Editing a minibinder against a RimI-like acetylase

The target is the ribosomal protein S18 acetylase RimI-like enzyme from Actinomycetes.

Target sequence: MTVEIRPAVPAEYDAVGELTVEAYSHDGFVRGEYAMTLRAAADRAAKAELWVAADASGLLGTVTYCPVGSVYREIGRDDEGEFRMLGVAGRARGLGIGTALTEHCISRTRELGQRRIVMSSAVYMTTAHRIYERLGFVRLPERDWSPIPGVDLYAFALDL

Starting minibinder sequence: SRSRDELIRVVFRIAQYASVLVQRGNPNILDELLDLVDESLPNPKLRERARRVARRAARFIEEHQDEPDFEERFERMMMRELEKVNAE

Structure prediction before any mutation:
């Protein structure tokens, strides 16, 4: 079926929040540990770009694109794109949704005239890391960082 | 405002770190949360506002962590703190 990638609409924000929490919980994250941030889809839509992948059956996945100026940026410099919180619904896994959403973020970065896109991801999200490597992302170890003690994130970059 | 957005980001980090500290049974939750705030916010007024959130979180954990559905109740309490910050 036809998959559309588009901005989330306000009626979808609660569902996007729950989709994101469910996607991260599948990888073994404790829901309370990060769930508040993941569930806050309305805040992300207001302060960044909240994108969804959807078809006739509903939401399949989500990603937050963080343009220059957004408070949601973590490691991106002013000449770089950044995205966060990529999540794919359980029923949509294996359908290329994570790849499609990542490719969308790459396209957004090109549209904005920037030559590099970055992101950071937890060390044990190995399935997501495979998507990034297949798309040509490489480690950017000098941007590895820790948002809180005991949580370490690997940085990745793709030159465009 | 940028100041309010930065404070909101730290409130999210307080919620995340508090949850980790509870899961690990860390006995120094308040001190750890205050250190996080002090390292995250150079502006003294923002820092003091965030320290109040950290103290509220630590007190809630002390009073409620053994209660049923603690994690859900903690998230709701932290969302209320976020809403207060966002309204200021």
């Amino acid at each position: 079926m036809t998959v559309e990638i588009r901005p989330a609409v306000p009626a979808e924000y609660d569902a996007v929040g729950e989709l994101t929490v469910e996607a991260y919980s599948h990888d073994g994250f404790v829901r309370g540990e990060y769930a508040m941030t993941l569930r806050a889809a309305a805040d992300r839509a207001a302060k960044a770009e909240l994108w969804v992948a959807a078809d006739a059956s509903g939401l399949l996945g989500t990603v937050t694109y963080c343009p220059v100026g957004s408070v949601y940026r973590e490691i991106g410099r002013d000449d770089e794109g950044e995205f966060r919180m990529l999540g794919v619904a359980g029923r949509a896994r294996g359908l290329g949704i994570g790849t499609a959403l990542t490719e969308h973020c790459i396209s957004r970065t090109r549209e904005l005239g920037q030559r590099r896109i970055v992101m950071s991801s937890a060390v044990y999200m190995t399935t997501a890391h495979r998507i990034y490597e297949r798309l040509g992302f490489v480690r950017l170890p000098e941007r590895d960082w820790s948002p809180i003690p005991g949580v370490d994130l690997y940085a990745f970059a793709l030159d465009l | 405002s940028r100041s309010r957005d930065e404070l909101i980001r730290v409130v999210f980090r307080i919620a995340q770190y508090a949850s980790v500290l509870v899961q690990r049974g860390n006995p120094n939750i308040l001190d750890e949360l205050l250190d996080l705030v002090d390292e995250s916010l150079p502006n003294p007024k923002l820092r003091e506002r965030a320290r109040r959130v950290a103290r509220r979180a630590a007190r809630f954990i002390e009073e409620h962590q053994d209660e049923p559905d603690f994690e859900e109740r903690f998230e709701r309490m932290m969302m209320r703190e976020l809403e207060k910050v966002n309204a200021e």

All structures and binding outcomes described here come from computation, not from experimental measurement.

The first step changes Val20 to Tyr in helix 1 of the binder. If this edit were made, binding would probably be severely compromised. Val20 rests against the target's Glu33, whereas the tyrosine variant cannot be placed on the target with confidence. The larger ring may be hard to accommodate in this particular sequence. The starting design remains the template, meaning the best design so far, on which each step builds and against which it is judged.

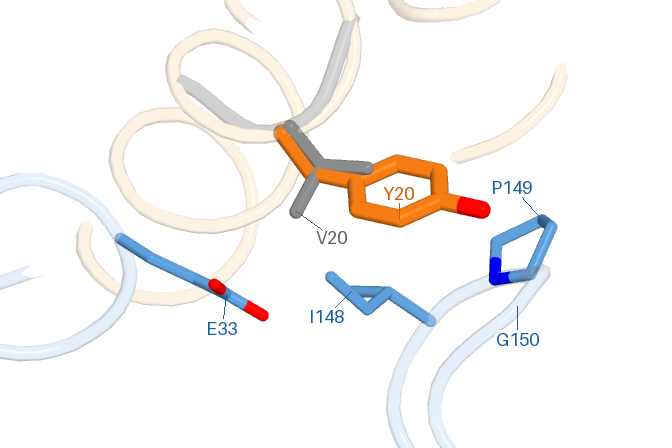
Val20 to Tyr is overlaid on the template's pose, with the old side chain gray, the new one orange, and target residues Glu33, Ile148, Pro149 and Gly150 blue. Only one of the repeated predictions is pictured each time, with dashes for its possible hydrogen bonds; the text follows the consensus of the predictions, so the two can differ.

The next step combines Met78 to Ile and Met79 to Glu in helix 4. Predicted affinity, with the template as reference, decreases sharply. Both binder methionines lie against the target's Met36, and no reliable complex emerges once they are replaced. A stiffer branched side chain and a charged one plausibly make a poor surround for a hydrophobic residue, although their effects cannot be separated. Both methionines stay.

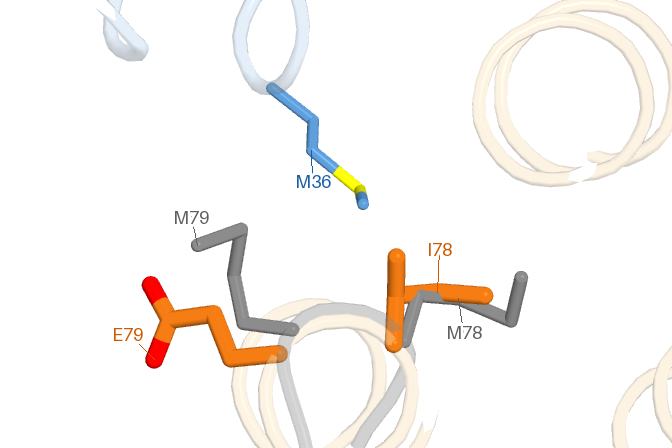
Met78 to Ile and Met79 to Glu are overlaid on the template's pose beside target Met36.

Arg13 to Val is then paired with Gln23 to Met, both in helix 1. The computed result is much weaker binding. In the template, Arg13 forms a salt bridge with target Glu74 and leans on target Trp145, while Gln23 touches target Val30. The variant has no dependable placement. Valine has neither the charge nor the reach of arginine, which may contribute, and the pair is discarded.

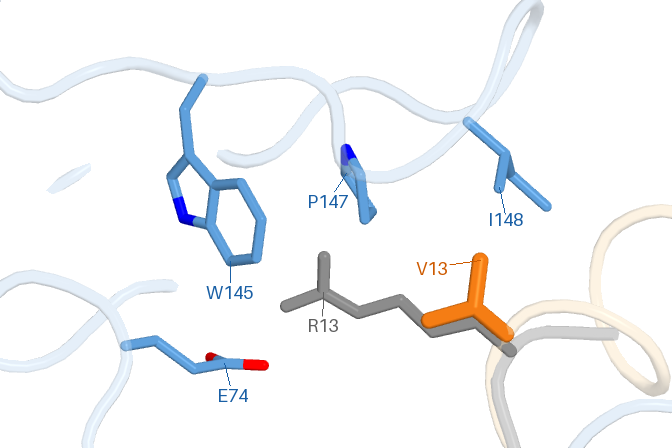
Arg13 to Val is shown with target residues Glu74, Trp145, Pro147 and Ile148.

Once Gln16 to Trp in helix 1 and Leu30 to Arg in helix 2 are introduced, the modelled interaction strengthens. Gln16 contacts the target's Glu33, Tyr34 and Ile148. Tryptophan keeps these partners and also reaches Phe29, Pro147 and Val151 in the target's loops, whose nonpolar side chains suit a broad indole ring. Binder position 30 makes no persistent contact before or after, so tryptophan is the likelier cause, though it is not tested alone. Both edits enter the template.

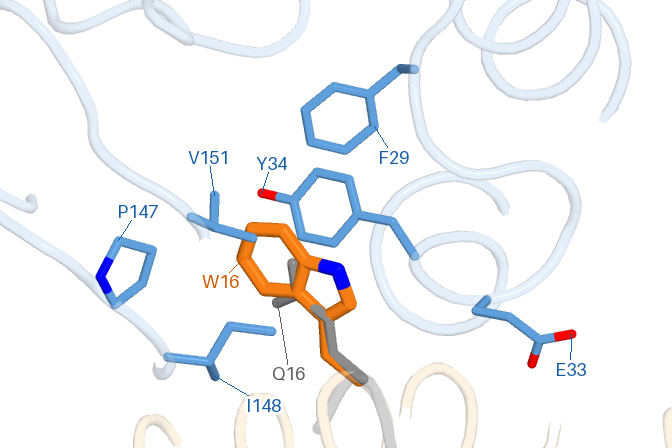
Gln16 to Trp is shown among target residues Phe29, Glu33, Tyr34, Pro147, Ile148 and Val151.

The predicted outcome of Arg13 to Ala in helix 1, together with Leu82 to Trp in helix 4, is a large loss of binding. Arg13 pairs with the target's Glu74 and now lies along its Trp145 and Pro147, and Leu82 sits against target Met36. The variant's position is too uncertain to reveal new contacts. Shortening the arginine, crowding Met36 with a bulky ring, or both could be responsible. Neither edit is kept.

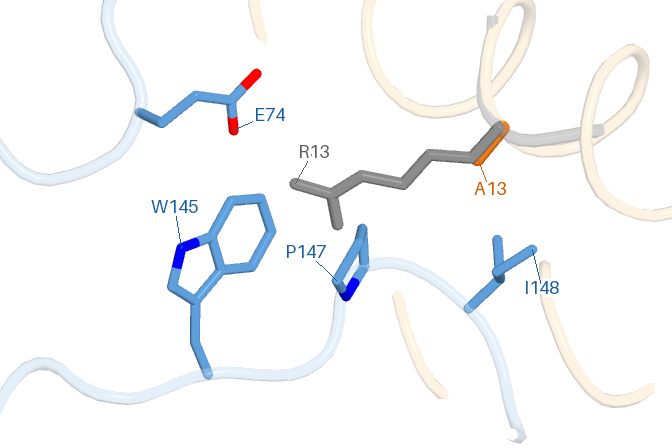
Arg13 to Ala is overlaid on the template's pose near target Glu74, Trp145, Pro147 and Ile148.

If Glu6 to Gln were made in helix 1, binding would probably be improved. Neither side chain holds a steady contact with the target, but the binder's nearby Arg9 gains a hydrogen bond to the backbone of target Val71. One possible reading is that removing a negative charge a helical turn away frees the arginine to face the target. Gln6 is carried forward, an example of an edit that appears to act through a neighbor.

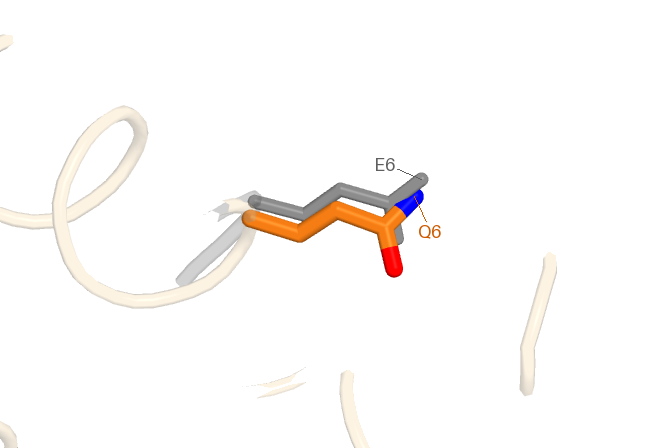
Glu6 to Gln is shown with no target residue close enough to draw.

Following Ala15 to Ser in helix 1 and Glu75 to Tyr in helix 4, predicted affinity increases over the template. Ala15 only grazes the target's Glu33 and Met36, while serine settles against Met36. Glu75 touches that same methionine and forms a salt bridge with target Arg39, and tyrosine instead lies against both. The binder's Glu72 now supplies the salt bridge, its Phe12 gains contact with target Tyr72, and its Met79 reaches target Ala40. The interface thus seems to add packing while retaining a charge partner for Arg39. Neither edit can be credited alone, and both join the template.

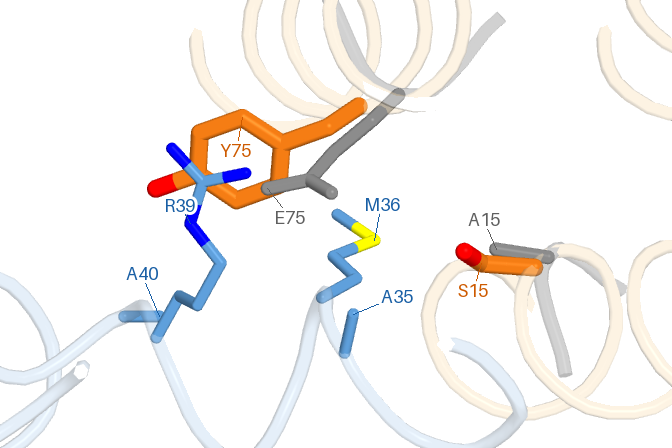
Glu75 to Tyr and Ala15 to Ser are shown with target Ala35, Met36, Arg39 and Ala40.

For Glu71 to Ser with Arg76 to Val, both in helix 4, the calculation gives much weaker binding. Glu71 only brushes target Arg31, and Arg76 sits close to the like charge of target Arg39, so both might look dispensable. Yet the variant finds no convincing bound arrangement, which those contacts do not explain. Serine and valine favor helices less than the residues they replace, so a less stable helix is one possibility. The template is unchanged.

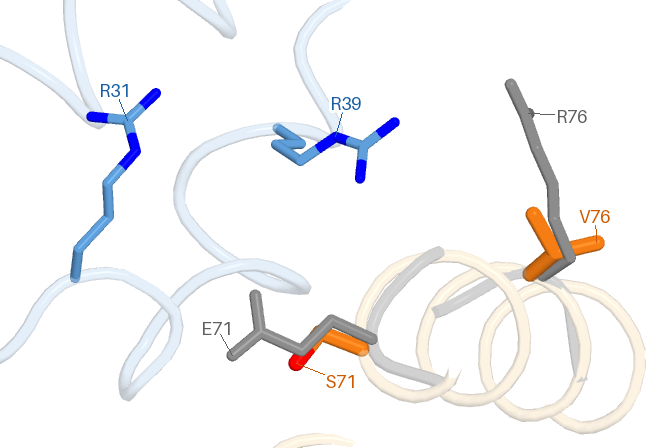
Glu71 to Ser and Arg76 to Val are overlaid on the template's pose near target Arg31 and Arg39.

Once Glu72 to Gln is introduced in helix 4, the predicted interaction weakens. The salt bridge with target Arg39 disappears, and glutamine finds no lasting contact in its place. Elsewhere, the binder's Phe12 loses touch with target Ala40, and its Gln23 loses a hydrogen bond to the backbone of target Arg31. Because glutamine is nearly the same size as glutamate, this single edit suggests that the charge is what matters. Glu72 is retained.

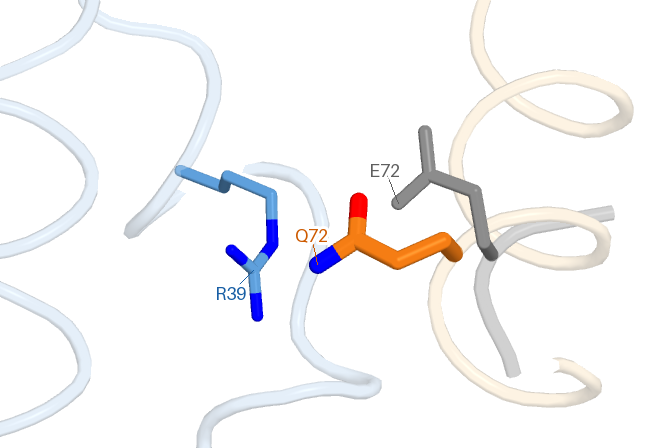
Glu72 to Gln is shown beside target Arg39.

The computed outcome of Phe12 to Tyr and Arg13 to Met, neighbors in helix 1, is a heavy loss of binding. Phe12 nestles among the target's Met36, Thr37, Ala40 and Tyr72, and in the current template Arg13 rests on target Trp145 and Ile148. No trustworthy pose is found for the variant. The added hydroxyl may fit poorly in the space around the ring, or the arginine's charged tip may be missed. Both edits are dropped.

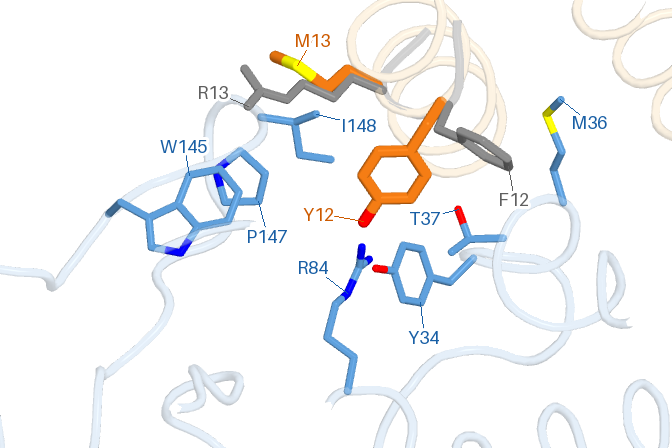
Phe12 to Tyr and Arg13 to Met are overlaid on the template's pose with target Tyr34, Met36, Thr37, Arg84, Trp145, Pro147 and Ile148.

If Ser15 to Phe were made in helix 1, binding would probably be greatly compromised. Serine sits directly against target Met36, and with phenylalanine the model cannot settle on a complex. Alanine and serine are both accommodated here, so the natural inference is that the position has room only for a small side chain. Ser15 stays.

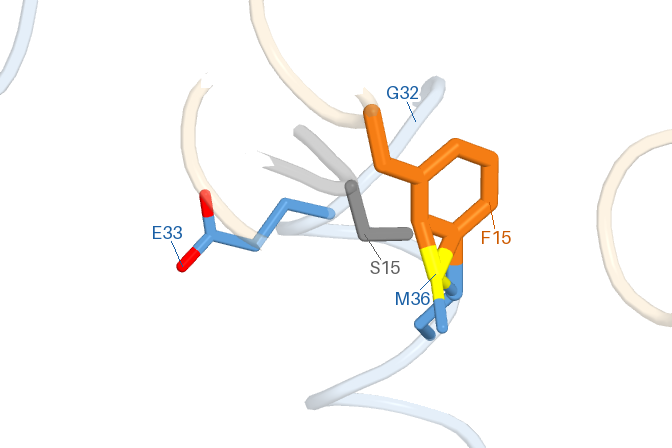
Ser15 to Phe is shown with target Gly32, Glu33 and Met36.

The next step revisits Val20 to Tyr in helix 1, now with the reversion Tyr75 to Glu in helix 4. Predicted affinity is roughly maintained. Tyr20 keeps valine's contact with target Glu33 and extends to target Ile148, Gly150 and Val151, while the binder's Arg24 gains a salt bridge to that glutamate. Glu75 retains tyrosine's contacts with target Met36 and Arg39, adds target Ala35, and takes over the Arg39 salt bridge from the binder's Glu72. Meanwhile the binder's Arg13 and Leu36 lose contact with target Ile148.

Gains and losses appear to cancel, and the template stands. The same tyrosine is very costly in the starting design, so its effect seems to depend on the surrounding sequence.

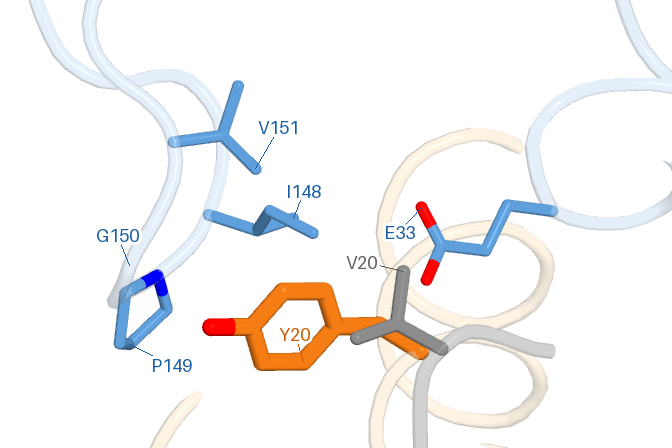
Val20 to Tyr is shown with target Glu33, Ile148, Pro149, Gly150 and Val151.

For Phe12 to Ile in helix 1 with Tyr75 to Gln in helix 4, computed binding is far weaker. Both aromatic rings border target Met36, with Phe12 also meeting the target's Thr37, Ala40 and Tyr72, and Tyr75 its Arg39. Without them the binder cannot be positioned reliably. The smaller replacements probably cover this surface less well, though the share of each is unknown. Neither is adopted.

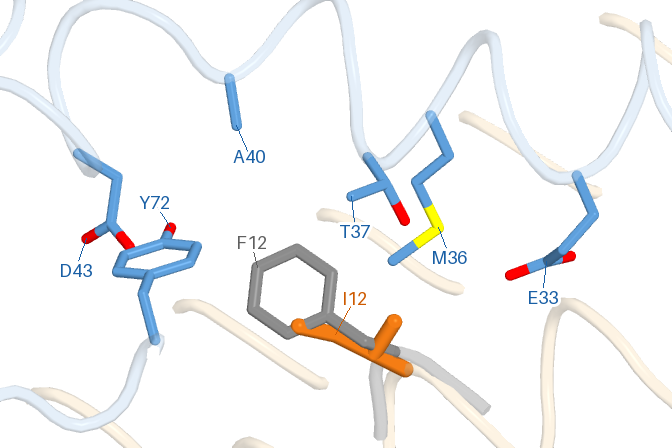
Phe12 to Ile is shown with target Glu33, Met36, Thr37, Ala40, Asp43 and Tyr72.

Once Glu63 to Lys is introduced in helix 3, the modelled interaction persists essentially unaltered. Neither residue engages the target consistently, which is presumably why even a charge reversal makes so little difference. The template keeps Glu63.

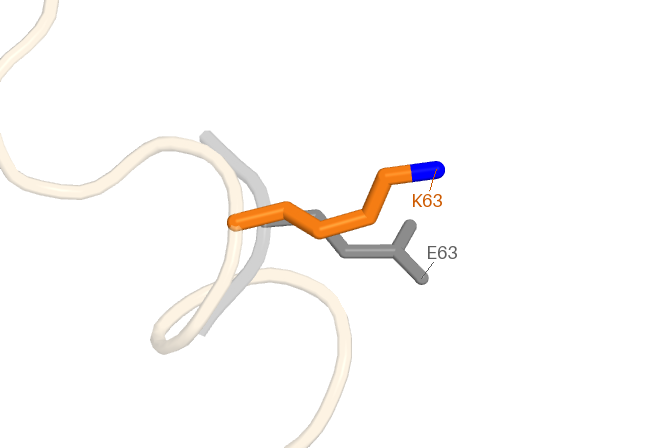
Glu63 to Lys is shown with no target residue near enough to include.

The predicted outcome of Arg9 to Leu and Phe12 to Leu in helix 1 is a large loss of binding. Leu9 still touches target Val71 and adds target Tyr72, but its side chain cannot make arginine's hydrogen bond to the Val71 backbone. Leu12 retains only target Met36, giving up Thr37, Ala40 and Tyr72. The binder also loses the contacts of Ile8 with target Val71, Met79 with target Ala40, and Gln23 with the backbone of target Arg31. A new salt bridge from its Asp5 to target Lys47 apparently does not compensate. Hydrophobic character alone seems insufficient at this pair of positions, and both edits are set aside.

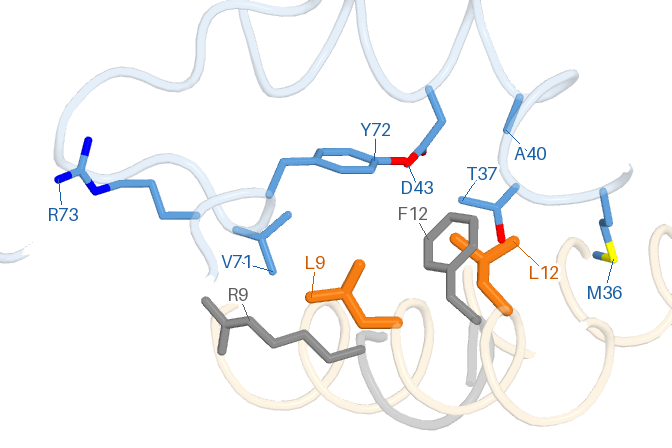
Phe12 to Leu and Arg9 to Leu are shown with target Met36, Thr37, Ala40, Asp43, Val71, Tyr72 and Arg73.

If Arg13 to Leu and Tyr17 to Thr were made in helix 1, binding would probably be badly compromised. The original residues share one target loop, Arg13 lying on its Trp145 and Ile148, and Tyr17 on its Ile148 and Pro149. The variant yields no clear binding mode, perhaps because the shorter side chains no longer span that loop. Arg13 and Tyr17 remain.

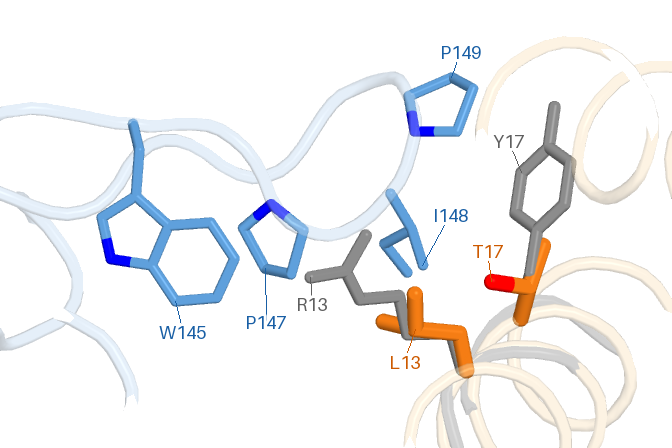
Arg13 to Leu and Tyr17 to Thr are overlaid on the template's pose with target Trp145, Pro147, Ile148 and Pro149.

Following Arg9 to Lys in helix 1 and Leu82 to Tyr in helix 4, expected affinity stays about level with the template. Lysine preserves the packing against target Val71, and its hydrogen bond goes to the backbone of target Arg73 instead. Tyr82 keeps leucine's contact with target Met36 and also touches and hydrogen bonds to target Asp43. The binder's Glu71 gains contact with target Arg31, but its Phe12, Ser19 and Met78 lose target Ala40, Glu33 and Met36, respectively. This looks like an even exchange, and the edits are not carried forward.

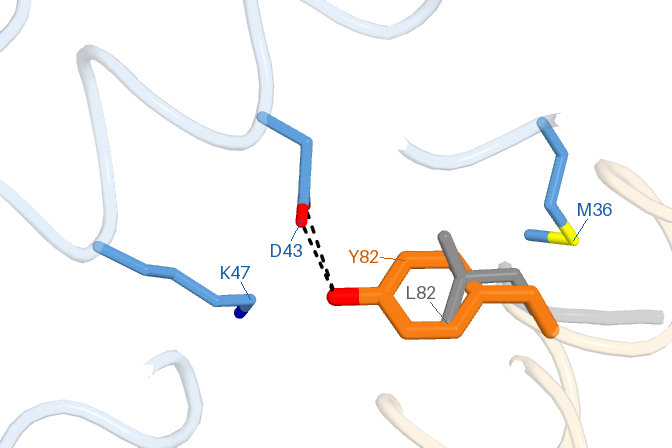
Leu82 to Tyr is shown with target Met36, Asp43 and Lys47.

For Arg76 to Lys in helix 4, computed binding is practically unaltered. Arginine lies near the positive charge of target Arg39, whereas lysine has no regular target contact. Ending that close approach brings no clear benefit, suggesting that any repulsion is minor. The template keeps Arg76.

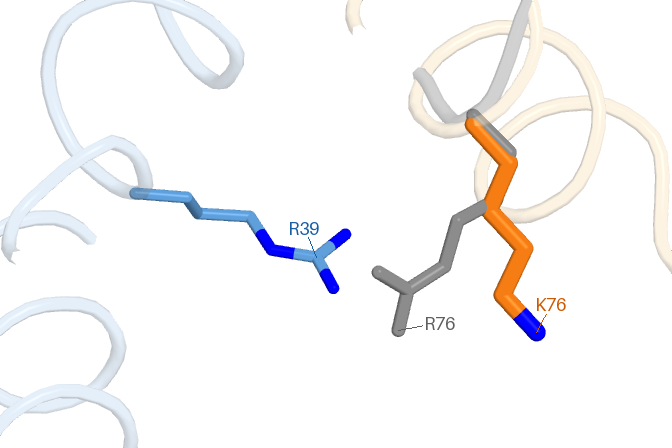
Arg76 to Lys is shown beside target Arg39.

The best design overall carries Glu6 to Gln, Ala15 to Ser, Gln16 to Trp, Leu30 to Arg and Glu75 to Tyr. It is predicted to bind far better than the starting design, and its interface is modelled with confidence.

Final sequence: SRSRDQLIRVVFRISWYASVLVQRGNPNIRDELLDLVDESLPNPKLRERARRVARRAARFIEEHQDEPDFEERFYRMMMRELEKVNAE

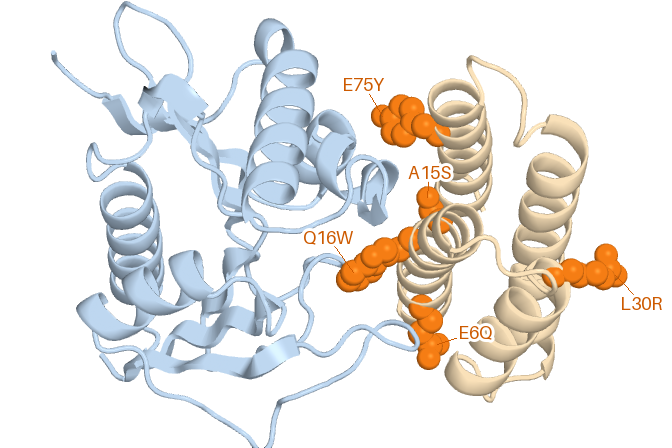
The whole final complex is shown with the target pale blue, the binder pale orange, and side chains that differ from the start as orange spheres.

The predictions favor a binder that meets this target mainly through helices 1 and 4. On helix 1, they favor tryptophan at position 16, reaching the target's Phe29, Tyr34 and the loop around Ile148 and hydrogen bonding to its Glu33. They also favor phenylalanine at 12, against the target's Met36, Thr37, Ala40 and Tyr72, and a small residue at 15. The binder's Arg13 and Tyr17 cover the target loop from Trp145 to Pro149. Position 9 suits a long, positively charged donor that can reach the target's backbone, and neutral glutamine is preferred to glutamate at 6. On helix 4, the favored arrangement surrounds target Met36 with Tyr75, Met78, Met79 and Leu82, and offers target Arg39 a negative charge, supplied here by Glu72.

The same predictions argue against a bulky ring at binder position 15 and against neutralizing Glu72, and they make tyrosine at 20 a risk that depends on context. Every variant that replaces the binder's Phe12 or Arg13 fares far worse, although each carries a second edit. The paired changes at 78 and 79, and at 71 and 76, are also best avoided. Added contacts are worth judging across the whole interface, since a gain at one position can come with losses elsewhere and leave predicted binding where it began.